The starting design was a 73-residue minibinder with three helices, set against a bacterial polymerase nucleotidyl transferase domain-containing protein. All structures and binding effects described here were computed, and none was measured.

Target sequence: MALSKDEVIRIANAFLETIRDKQNVRQAYLFGSFAKGTAKPYGDVDLAIVLASSDSSEESPFDESFRIFHEAQEYNSLLEVVCFRQEEFDQDGGAIVKKIKQEGIRLI

Starting binder sequence: NREKAILPFAAEFAYRKAAKYSELLGIDFDDLLEKLLDKALELARELIKDPNKSDSEIQSEISSRVNRFIAQQ

Backbone model:
């Protein structure tokens, strides 16, 4: 059964509520095919998560990203999370960040 | 045998992400695939040495780290 954009947004928002305060999420975007309206049934739900700076982090940046990715997959196997630090998202005009800012649906 | 579970996963993930992001970003598929395969297999070989991690945890970590590598491209 194919998911609508509204259903995808609800799934993403519900997942984000489970991690929001624990993981210091600053921004979140839905991007990729669902954001563009070209999604196919059972296609990946691409979720960009912007985390606070790692300077005061108790763990390495990779530990946070890994944990969030794993939790998203357990919550709904269609969720494909890409994490960014705030400074990576703000100062880097890399291609994926540009696509997210141009085409993404902001959720937080 | 962890290698039989993890190395094929890493290669398939790298291929799938190279196809997806080369199209999304308008960059060369073969160049991206080479980079993602190298990264994913390097991670897989390092991570399978950790006896305290399950196969699914290793797969999630490979996926997360490859995605971060893509984010930096």
């Amino acid at each position: 059964m194919a998911l609508s954009k509204d259903e995808v947004i609800r799934i993403a928002n519900a997942f984000l509520e489970t991690i929001r305060d624990k993981q210091n999420v600053r921004q979140a975007y839905l991007f990729g095919s669902f954001a563009k309206g070209t999604a196919k049934p059972y296609g990946d739900v691409d979720l960009a998560i912007v985390l606070a700076s790692s300077d005061s982090s108790e763990e390495s940046p990779f530990d946070e990203s890994f944990r969030i990715f794993h939790e998203a997959q357990e919550y709904n196997s269609l969720l494909e999370v890409v994490c960014f630090r705030q400074e990576e998202f703000d100062q880097d005009g890399g291609a994926i960040v540009k696509k997210i800012k141009q085409e993404g649906i902001r959720l937080i | 045998n962890r290698e039989k579970a993890i190395l094929p996963f890493a290669a398939e993930f790298a291929y799938r992400k190279a196809a997806k992001y080369s199209e999304l970003l308008g960059i060369d598929f073969d160049d991206l695939l080479e980079k993602l395969l190298d990264k994913a297999l390097e991670l897989a070989r390092e991570l399978i040495k950790d006896p305290n991690k399950s196969d699914s945890e290793i797969q999630s970590e490979i996926s997360s780290r490859v995605n971060r590598f893509i984010a930096q491209q």

On the binder's first helix, R16, K17 and K20 formed salt bridges with an acidic patch made of target D44, D46 and E80, while Y21 and L25 leaned on the target helix bearing A95 and I96. The binder's third helix lay along target F62, S65, F66, F69 and H70, and reached the strand residues V82 and F84. Each candidate carried mutations to the best design so far, the incumbent, and was compared with it.

The first candidate carried S64->F, in the third helix. The serine had hydrogen-bonded to the target backbone at S65 and F66 and touched F66 and F69. There was reason to expect stronger binding, and this became the incumbent. The new ring lay against target F62, S65, F66 and F69. Burying it among aromatic neighbours probably outweighed losing the hydrogen bonding and the salt bridges from binder R16 to target D44 and binder R68 to target E88.

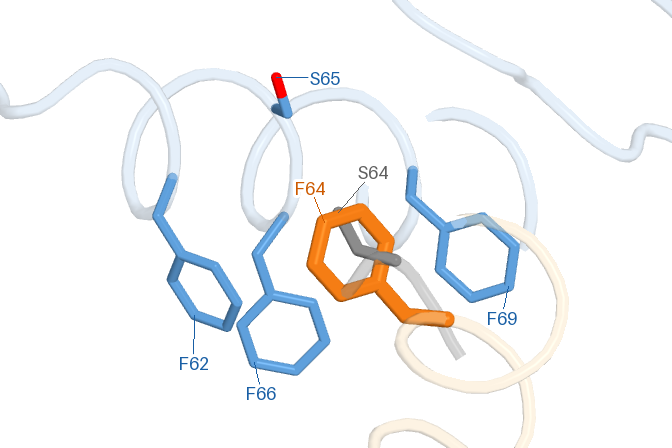
S64->F beside target F62, S65, F66 and F69, with the old side chain gray, the new one orange and target residues blue. Each close-up shows one of several predicted models, with close polar atoms joined by dashes; the text follows the consensus of the predictions, so the two can differ.

Next came K20->N/Y21->M/F64->M, replacing a lysine paired with target D44 and D46, a tyrosine on target I96, and the newly added ring. This binder was predicted to attach less firmly. It could not be placed reliably on the target, so contacts offered no explanation.

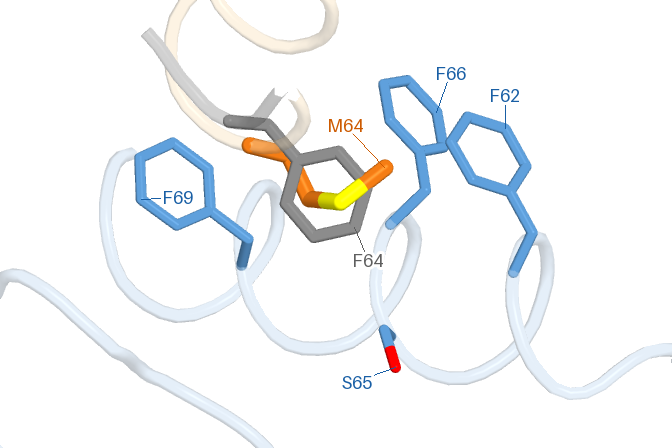
F64->M with target F62, S65, F66 and F69.

In L24->F/N67->G/A71->R, the leucine had grazed target K36 and K99, the asparagine had brushed F69 and E80, and the alanine had rested on F84. The computed outcome was essentially no change, so the incumbent stayed. Binder F24 met target F31, G32 and K99, and the arginine kept F84 while adding V82, I96, a hydrogen bond to the C83 backbone and a salt bridge with E88. Glycine, which made no lasting contact and tends to destabilize helices, may have offset those additions.

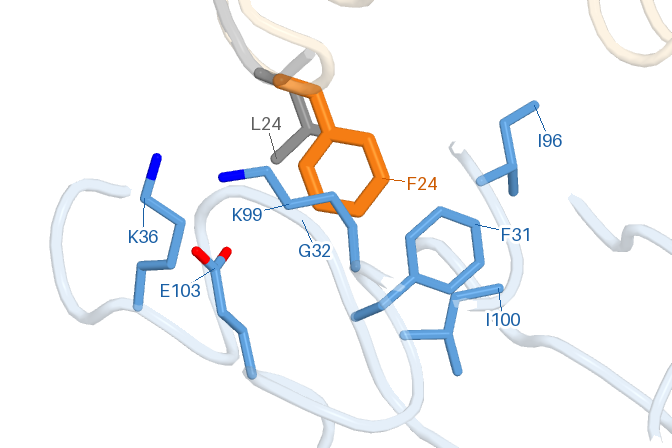
L24->F with target F31, G32, K99 and their neighbours.

F13->Y/Y21->T altered the first helix, where the phenylalanine had only skimmed target E80 and the tyrosine had lain on I96. Binding was expected to strengthen, and both mutations were carried forward. Binder Y13 hydrogen-bonded to target E80, a plausible benefit of offering a hydroxyl to a carboxylate, while the threonine made no persistent contact. Binder R16 regained target D44, and binder L24 settled on target K99. Neither mutation could be credited alone.

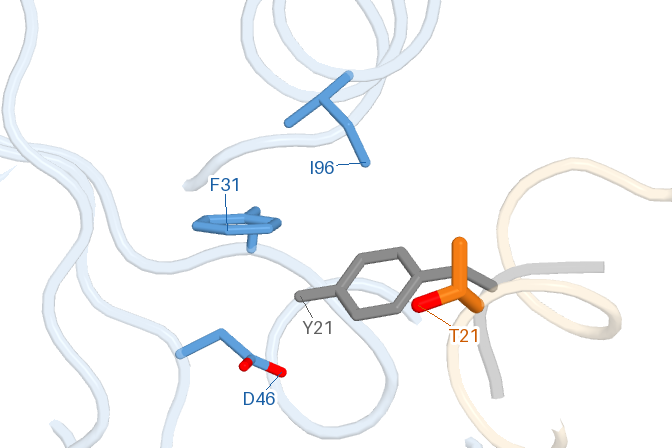
Y21->T with target F31, D46 and I96.

F64->L exchanged the ring seated among target F62, S65, F66 and F69 for a branched aliphatic group. The binder was predicted to hold far less firmly. Leucine no longer reached F69, and binder A71 left target F84. This single mutation suggested that being hydrophobic was not enough here, and that the site suited a broad, flat ring.

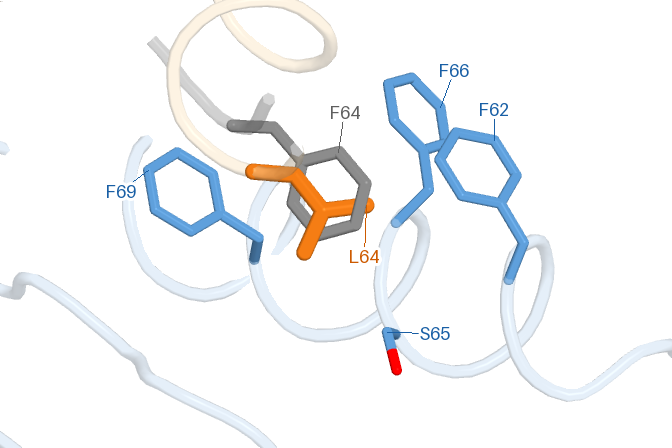
F64->L with target F62, S65, F66 and F69.

L24->E/A71->L replaced a leucine touching target F31 and K99 and the alanine on F84. The modelled result was a decline in binding. The glutamate merely brushed target S33, the new leucine lay on I96 instead of F84, and binder L25 and I70 lost their contacts around I96. New polar contacts elsewhere apparently could not repay the lost hydrophobic packing.

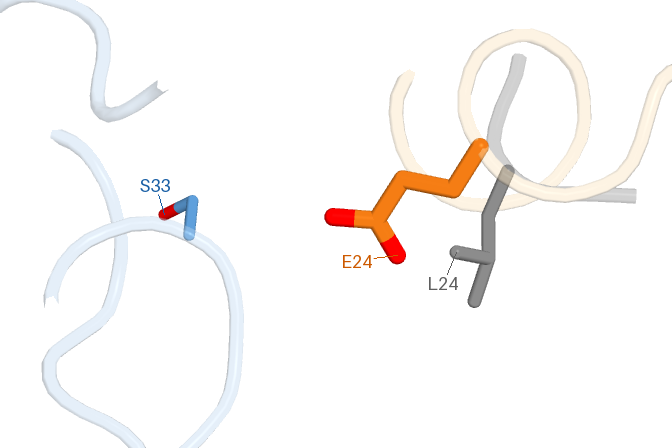
L24->E near target S33, with the old binder laid onto the new pose.

F64->M/R65->F/Q73->Y changed the central ring, an arginine lying on target F62, and the terminal glutamine that grazed target G94 and A95. There was reason to expect much weaker binding. No trustworthy placement emerged, though removal of the ring was a natural suspect after the leucine result.

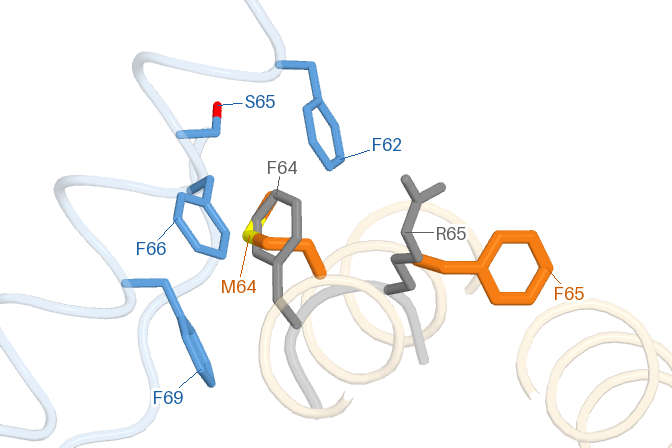
F64->M/R65->F with target F62, S65, F66 and F69.

L24->F/F64->Y/A71->V enlarged side chains that had contacted target F31 and K99, the aromatic cluster, and F84, respectively. The candidate was predicted to attach less firmly. Binder F24 added target G32 and I96, and the tyrosine and valine kept their predecessors' partners, but binder R68 left target F62 and binder I70 left target I96. Burying the tyrosine's hydroxyl may have been costly, although the contacts did not identify a cause.

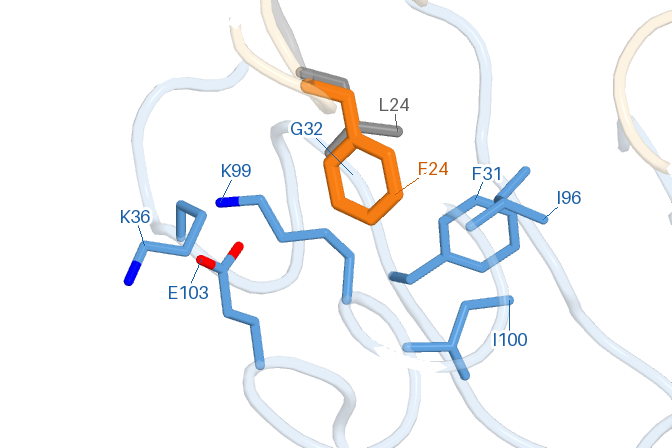
L24->F with target F31, G32, I96, K99 and nearby residues.

In K17->V/L25->F/I70->R, the lysine had paired with target E80, the leucine had covered A95, I96 and K99, and the isoleucine had touched I96. The computed outcome was a steep decline. Valine made no stable contact, phenylalanine traded target A95 for F31, and arginine remained on I96. Losing a salt bridge while bringing a charge to a hydrophobic patch could account for it.

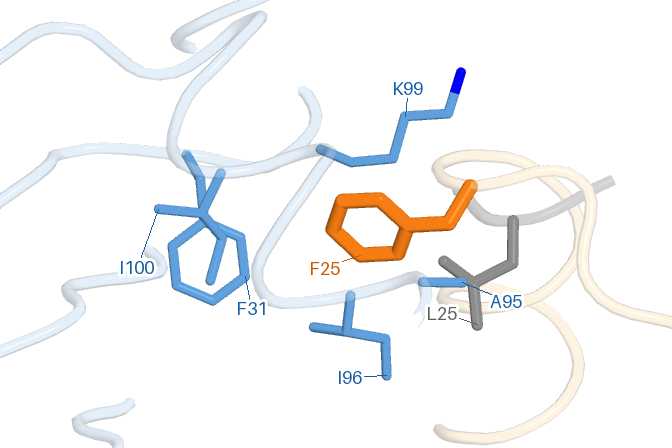
L25->F with target F31, A95, I96, K99 and I100.

L25->M/F64->M put methionines in place of the leucine on target A95, I96 and K99 and the ring in the aromatic cluster. Much weaker binding was expected. Binder M25 missed target I96, binder M64 missed target S65, and binder L24 lost target F31 and K99. Flexible chains probably filled these sites less snugly than the originals.

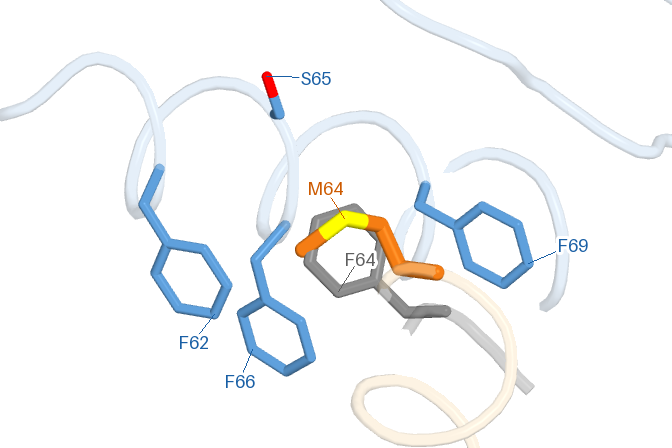
F64->M with target F62, S65, F66 and F69.

K20->H/S63->Q/A71->W replaced the lysine bridging target D44, D46 and E80, a serine on F69, and the alanine on F84. This binder was predicted to grip less firmly. Histidine retained only a hydrogen bond to target D46, glutamine kept F69 and bonded to target Q73, and tryptophan lay on V82 and I96 instead of F84. The lost charge was a likely cost, and the bulky ring may have displaced binder L25 and I70, which both left target I96.

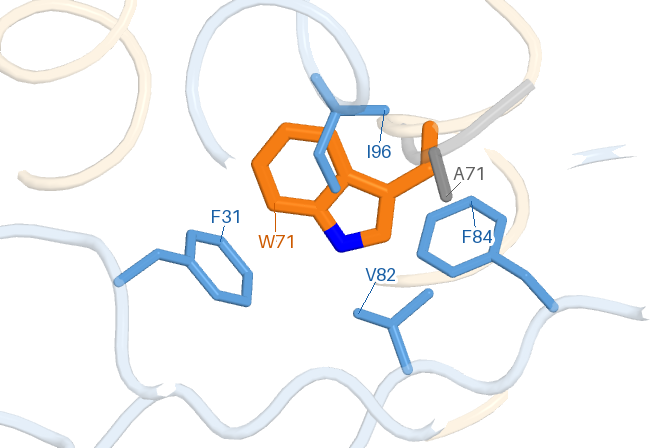
A71->W with target F31, V82, F84 and I96.

R16->K/L25->Q changed an arginine paired with target D44 and the leucine over A95, I96 and K99. The modelled outcome was a large drop in binding. Lysine bridged both target D44 and E80, but glutamine held only A95, and binder I70 and A71 lost their partners. Since the positive charge survived, the polar replacement for leucine seemed the likelier cause.

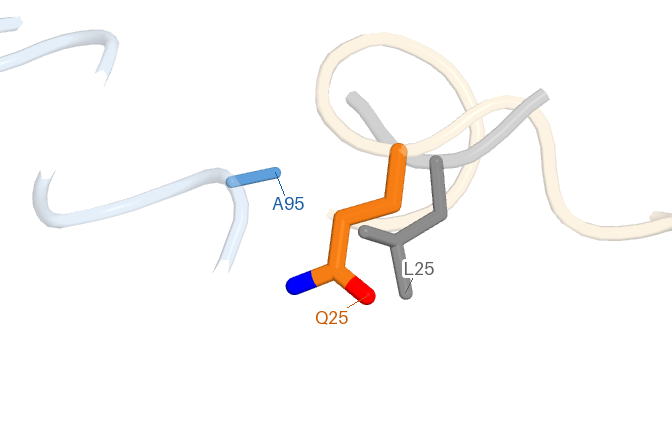
L25->Q near target A95, with the old binder laid onto the new pose.

In R16->Y/R65->E/I70->V, the original residues had met target D44, F62 and I96, respectively. There was reason to expect weaker binding. Tyrosine hydrogen-bonded to D44, glutamate still lay on F62, and valine scarcely reached I96. Giving up positive charge against an acidic surface, shortening the hydrophobic side chain, or both could explain the result.

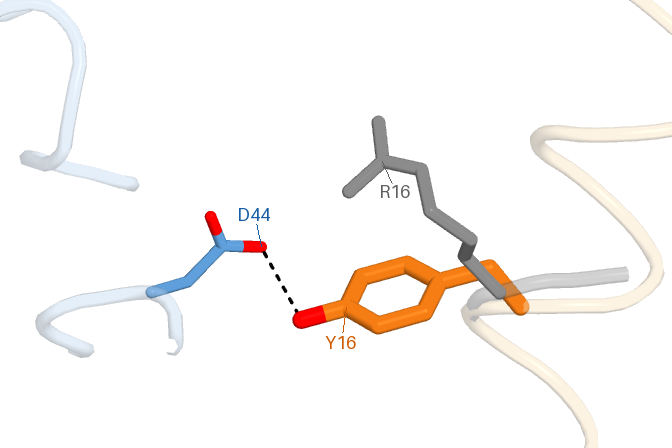
R16->Y with target D44.

L24->F/S63->K/R65->L replaced residues touching target F31 and K99, F69, and F62, respectively. The binder was predicted to attach about as firmly, and the incumbent remained. The new ring spread across target F31, G32, K36, K99 and I100, lysine added a hydrogen bond to target Q73, and leucine kept F62, while binder I70 left target I96. The broader contact brought no evident net benefit.

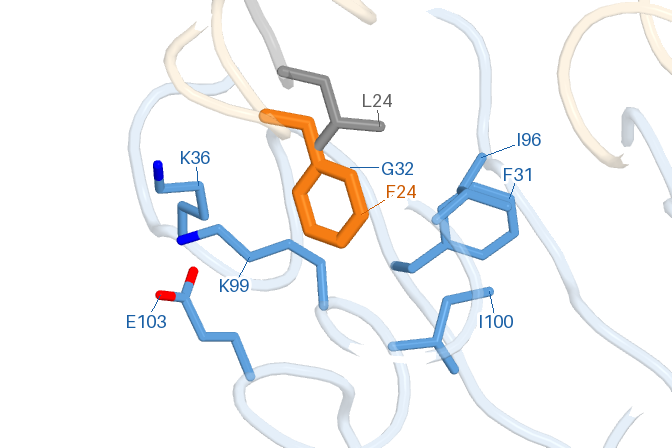
L24->F with target F31, G32, K36, K99, I100 and their neighbours.

L43->I/S56->K/N67->V altered residues in the second and third helices that had no regular target contact, along with an asparagine lightly touching target F69, E80, V81 and V82. The computed outcome was an improvement, and this became the incumbent. Binder I43 and K56 stayed off the target, while valine nestled against target F69, E80 and V82. At target D44, binder K17 took over from R16. A compact hydrophobic group plausibly suited this largely nonpolar spot, though the other mutations may have helped indirectly.

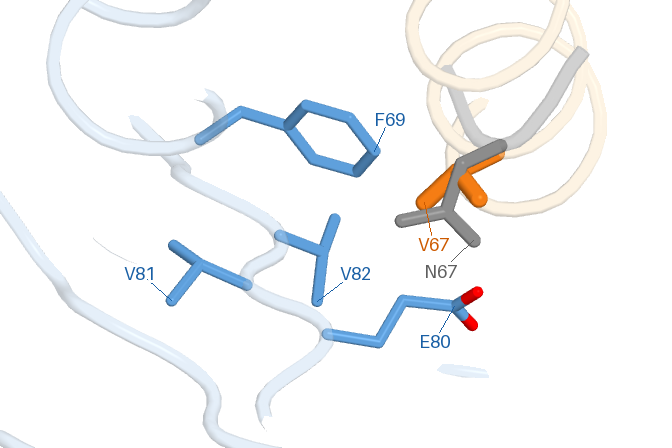
N67->V with target F69, E80, V81 and V82.

L24->M changed only the leucine that now rested on target F31. Binding was expected to be neither stronger nor weaker, so leucine was retained. Methionine touched the same residue, suggesting some latitude among hydrophobic side chains here.

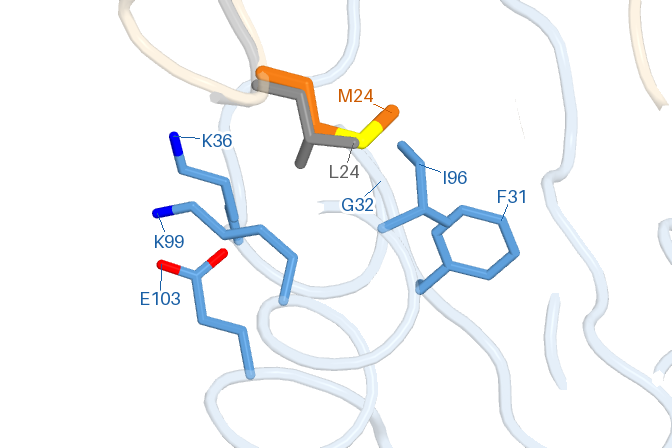
L24->M with target F31 and surrounding residues, including K36 and K99.

E61->K/F64->N replaced a glutamate lying on target F66 and the ring among F62, S65, F66 and F69. The candidate was predicted to attach far less firmly. Lysine kept F66, while asparagine hydrogen-bonded to S65 and lost F62. As with the original serine, a polar bond seemed a poor substitute for aromatic packing.

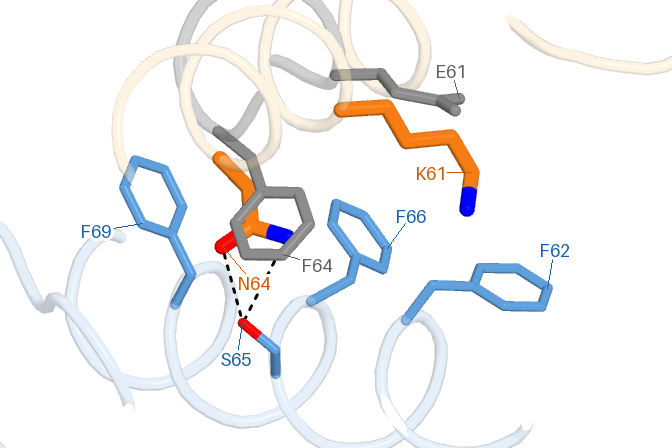
E61->K/F64->N with target F62, S65, F66 and F69.

In L24->P/I70->N, the leucine had touched target F31 and the isoleucine I96. The modelled outcome was a sharp decline. Proline shifted to target S33 and K36, asparagine only skirted I96, and binder L25 and V67 lost hydrophobic contacts. Proline may have distorted the first helix, while a polar amide was probably ill suited to I96.

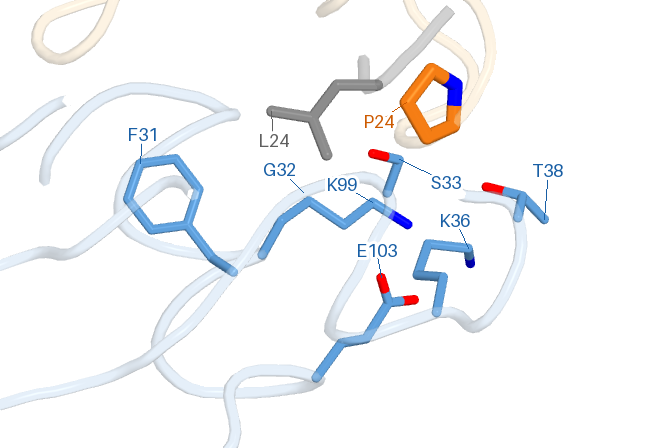
L24->P with target F31, S33, K36 and nearby residues.

E57->M/S60->I changed the early turns of the third helix, where the glutamate had no consistent partner and the serine grazed target F66, F69 and H70. There was reason to expect stronger binding, and both mutations were kept. Methionine lay against target F66 and H70, and isoleucine against F66, F69 and H70. Together they probably extended the hydrophobic cover over the target's aromatic helix face.

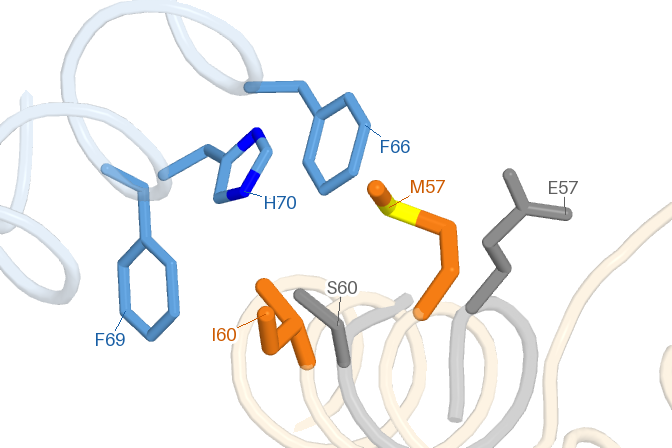
E57->M/S60->I with target F66, F69 and H70.

That candidate was the best overall, carrying F13->Y/Y21->T/L43->I/S56->K/E57->M/S60->I/S64->F/N67->V. It was predicted to bind far better than the starting design, with a confidently modelled interface.

Final binder sequence: NREKAILPFAAEYAYRKAAKTSELLGIDFDDLLEKLLDKALEIARELIKDPNKSDKMIQIEISFRVVRFIAQQ

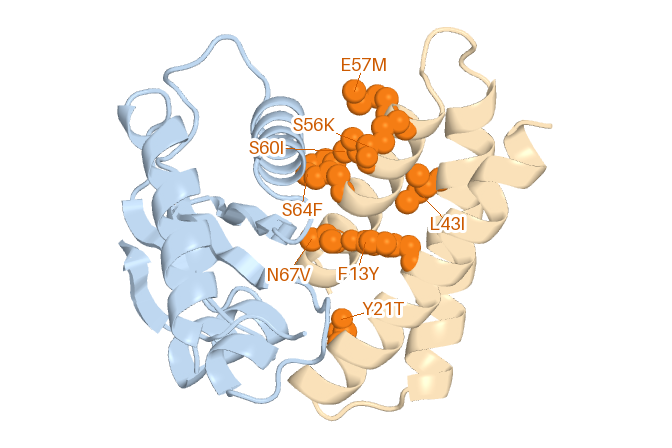
The whole final complex, with the target pale blue, the binder pale orange and side chains that differ from the start as orange spheres.

Against this target, the predictions favored a hydrophobic third helix over target F62, F66, F69 and H70. The clearest requirement was phenylalanine at binder position 64, supported by methionine at 57, isoleucine at 60 and valine at 67, although those supporting residues were introduced only in combinations. They also favored positive side chains at binder 16, 17 and 20, with tyrosine at 13, facing target D44, D46 and E80. Binder L25 and I70 covered the patch around target I96, and alanine at 71 sufficed against target F84. Binder position 24 accepted leucine, methionine or, in combinations, phenylalanine beside target F31.

The predictions argued against replacing the ring at binder 64, removing positive charge opposite the acidic patch, putting polar residues at 25 or 70, or using glutamate or proline at 24. Much of that evidence came from grouped mutations, so it applied best to the overall pattern: positive charge against the acidic patch and well-fitted hydrophobic side chains on the nonpolar surfaces.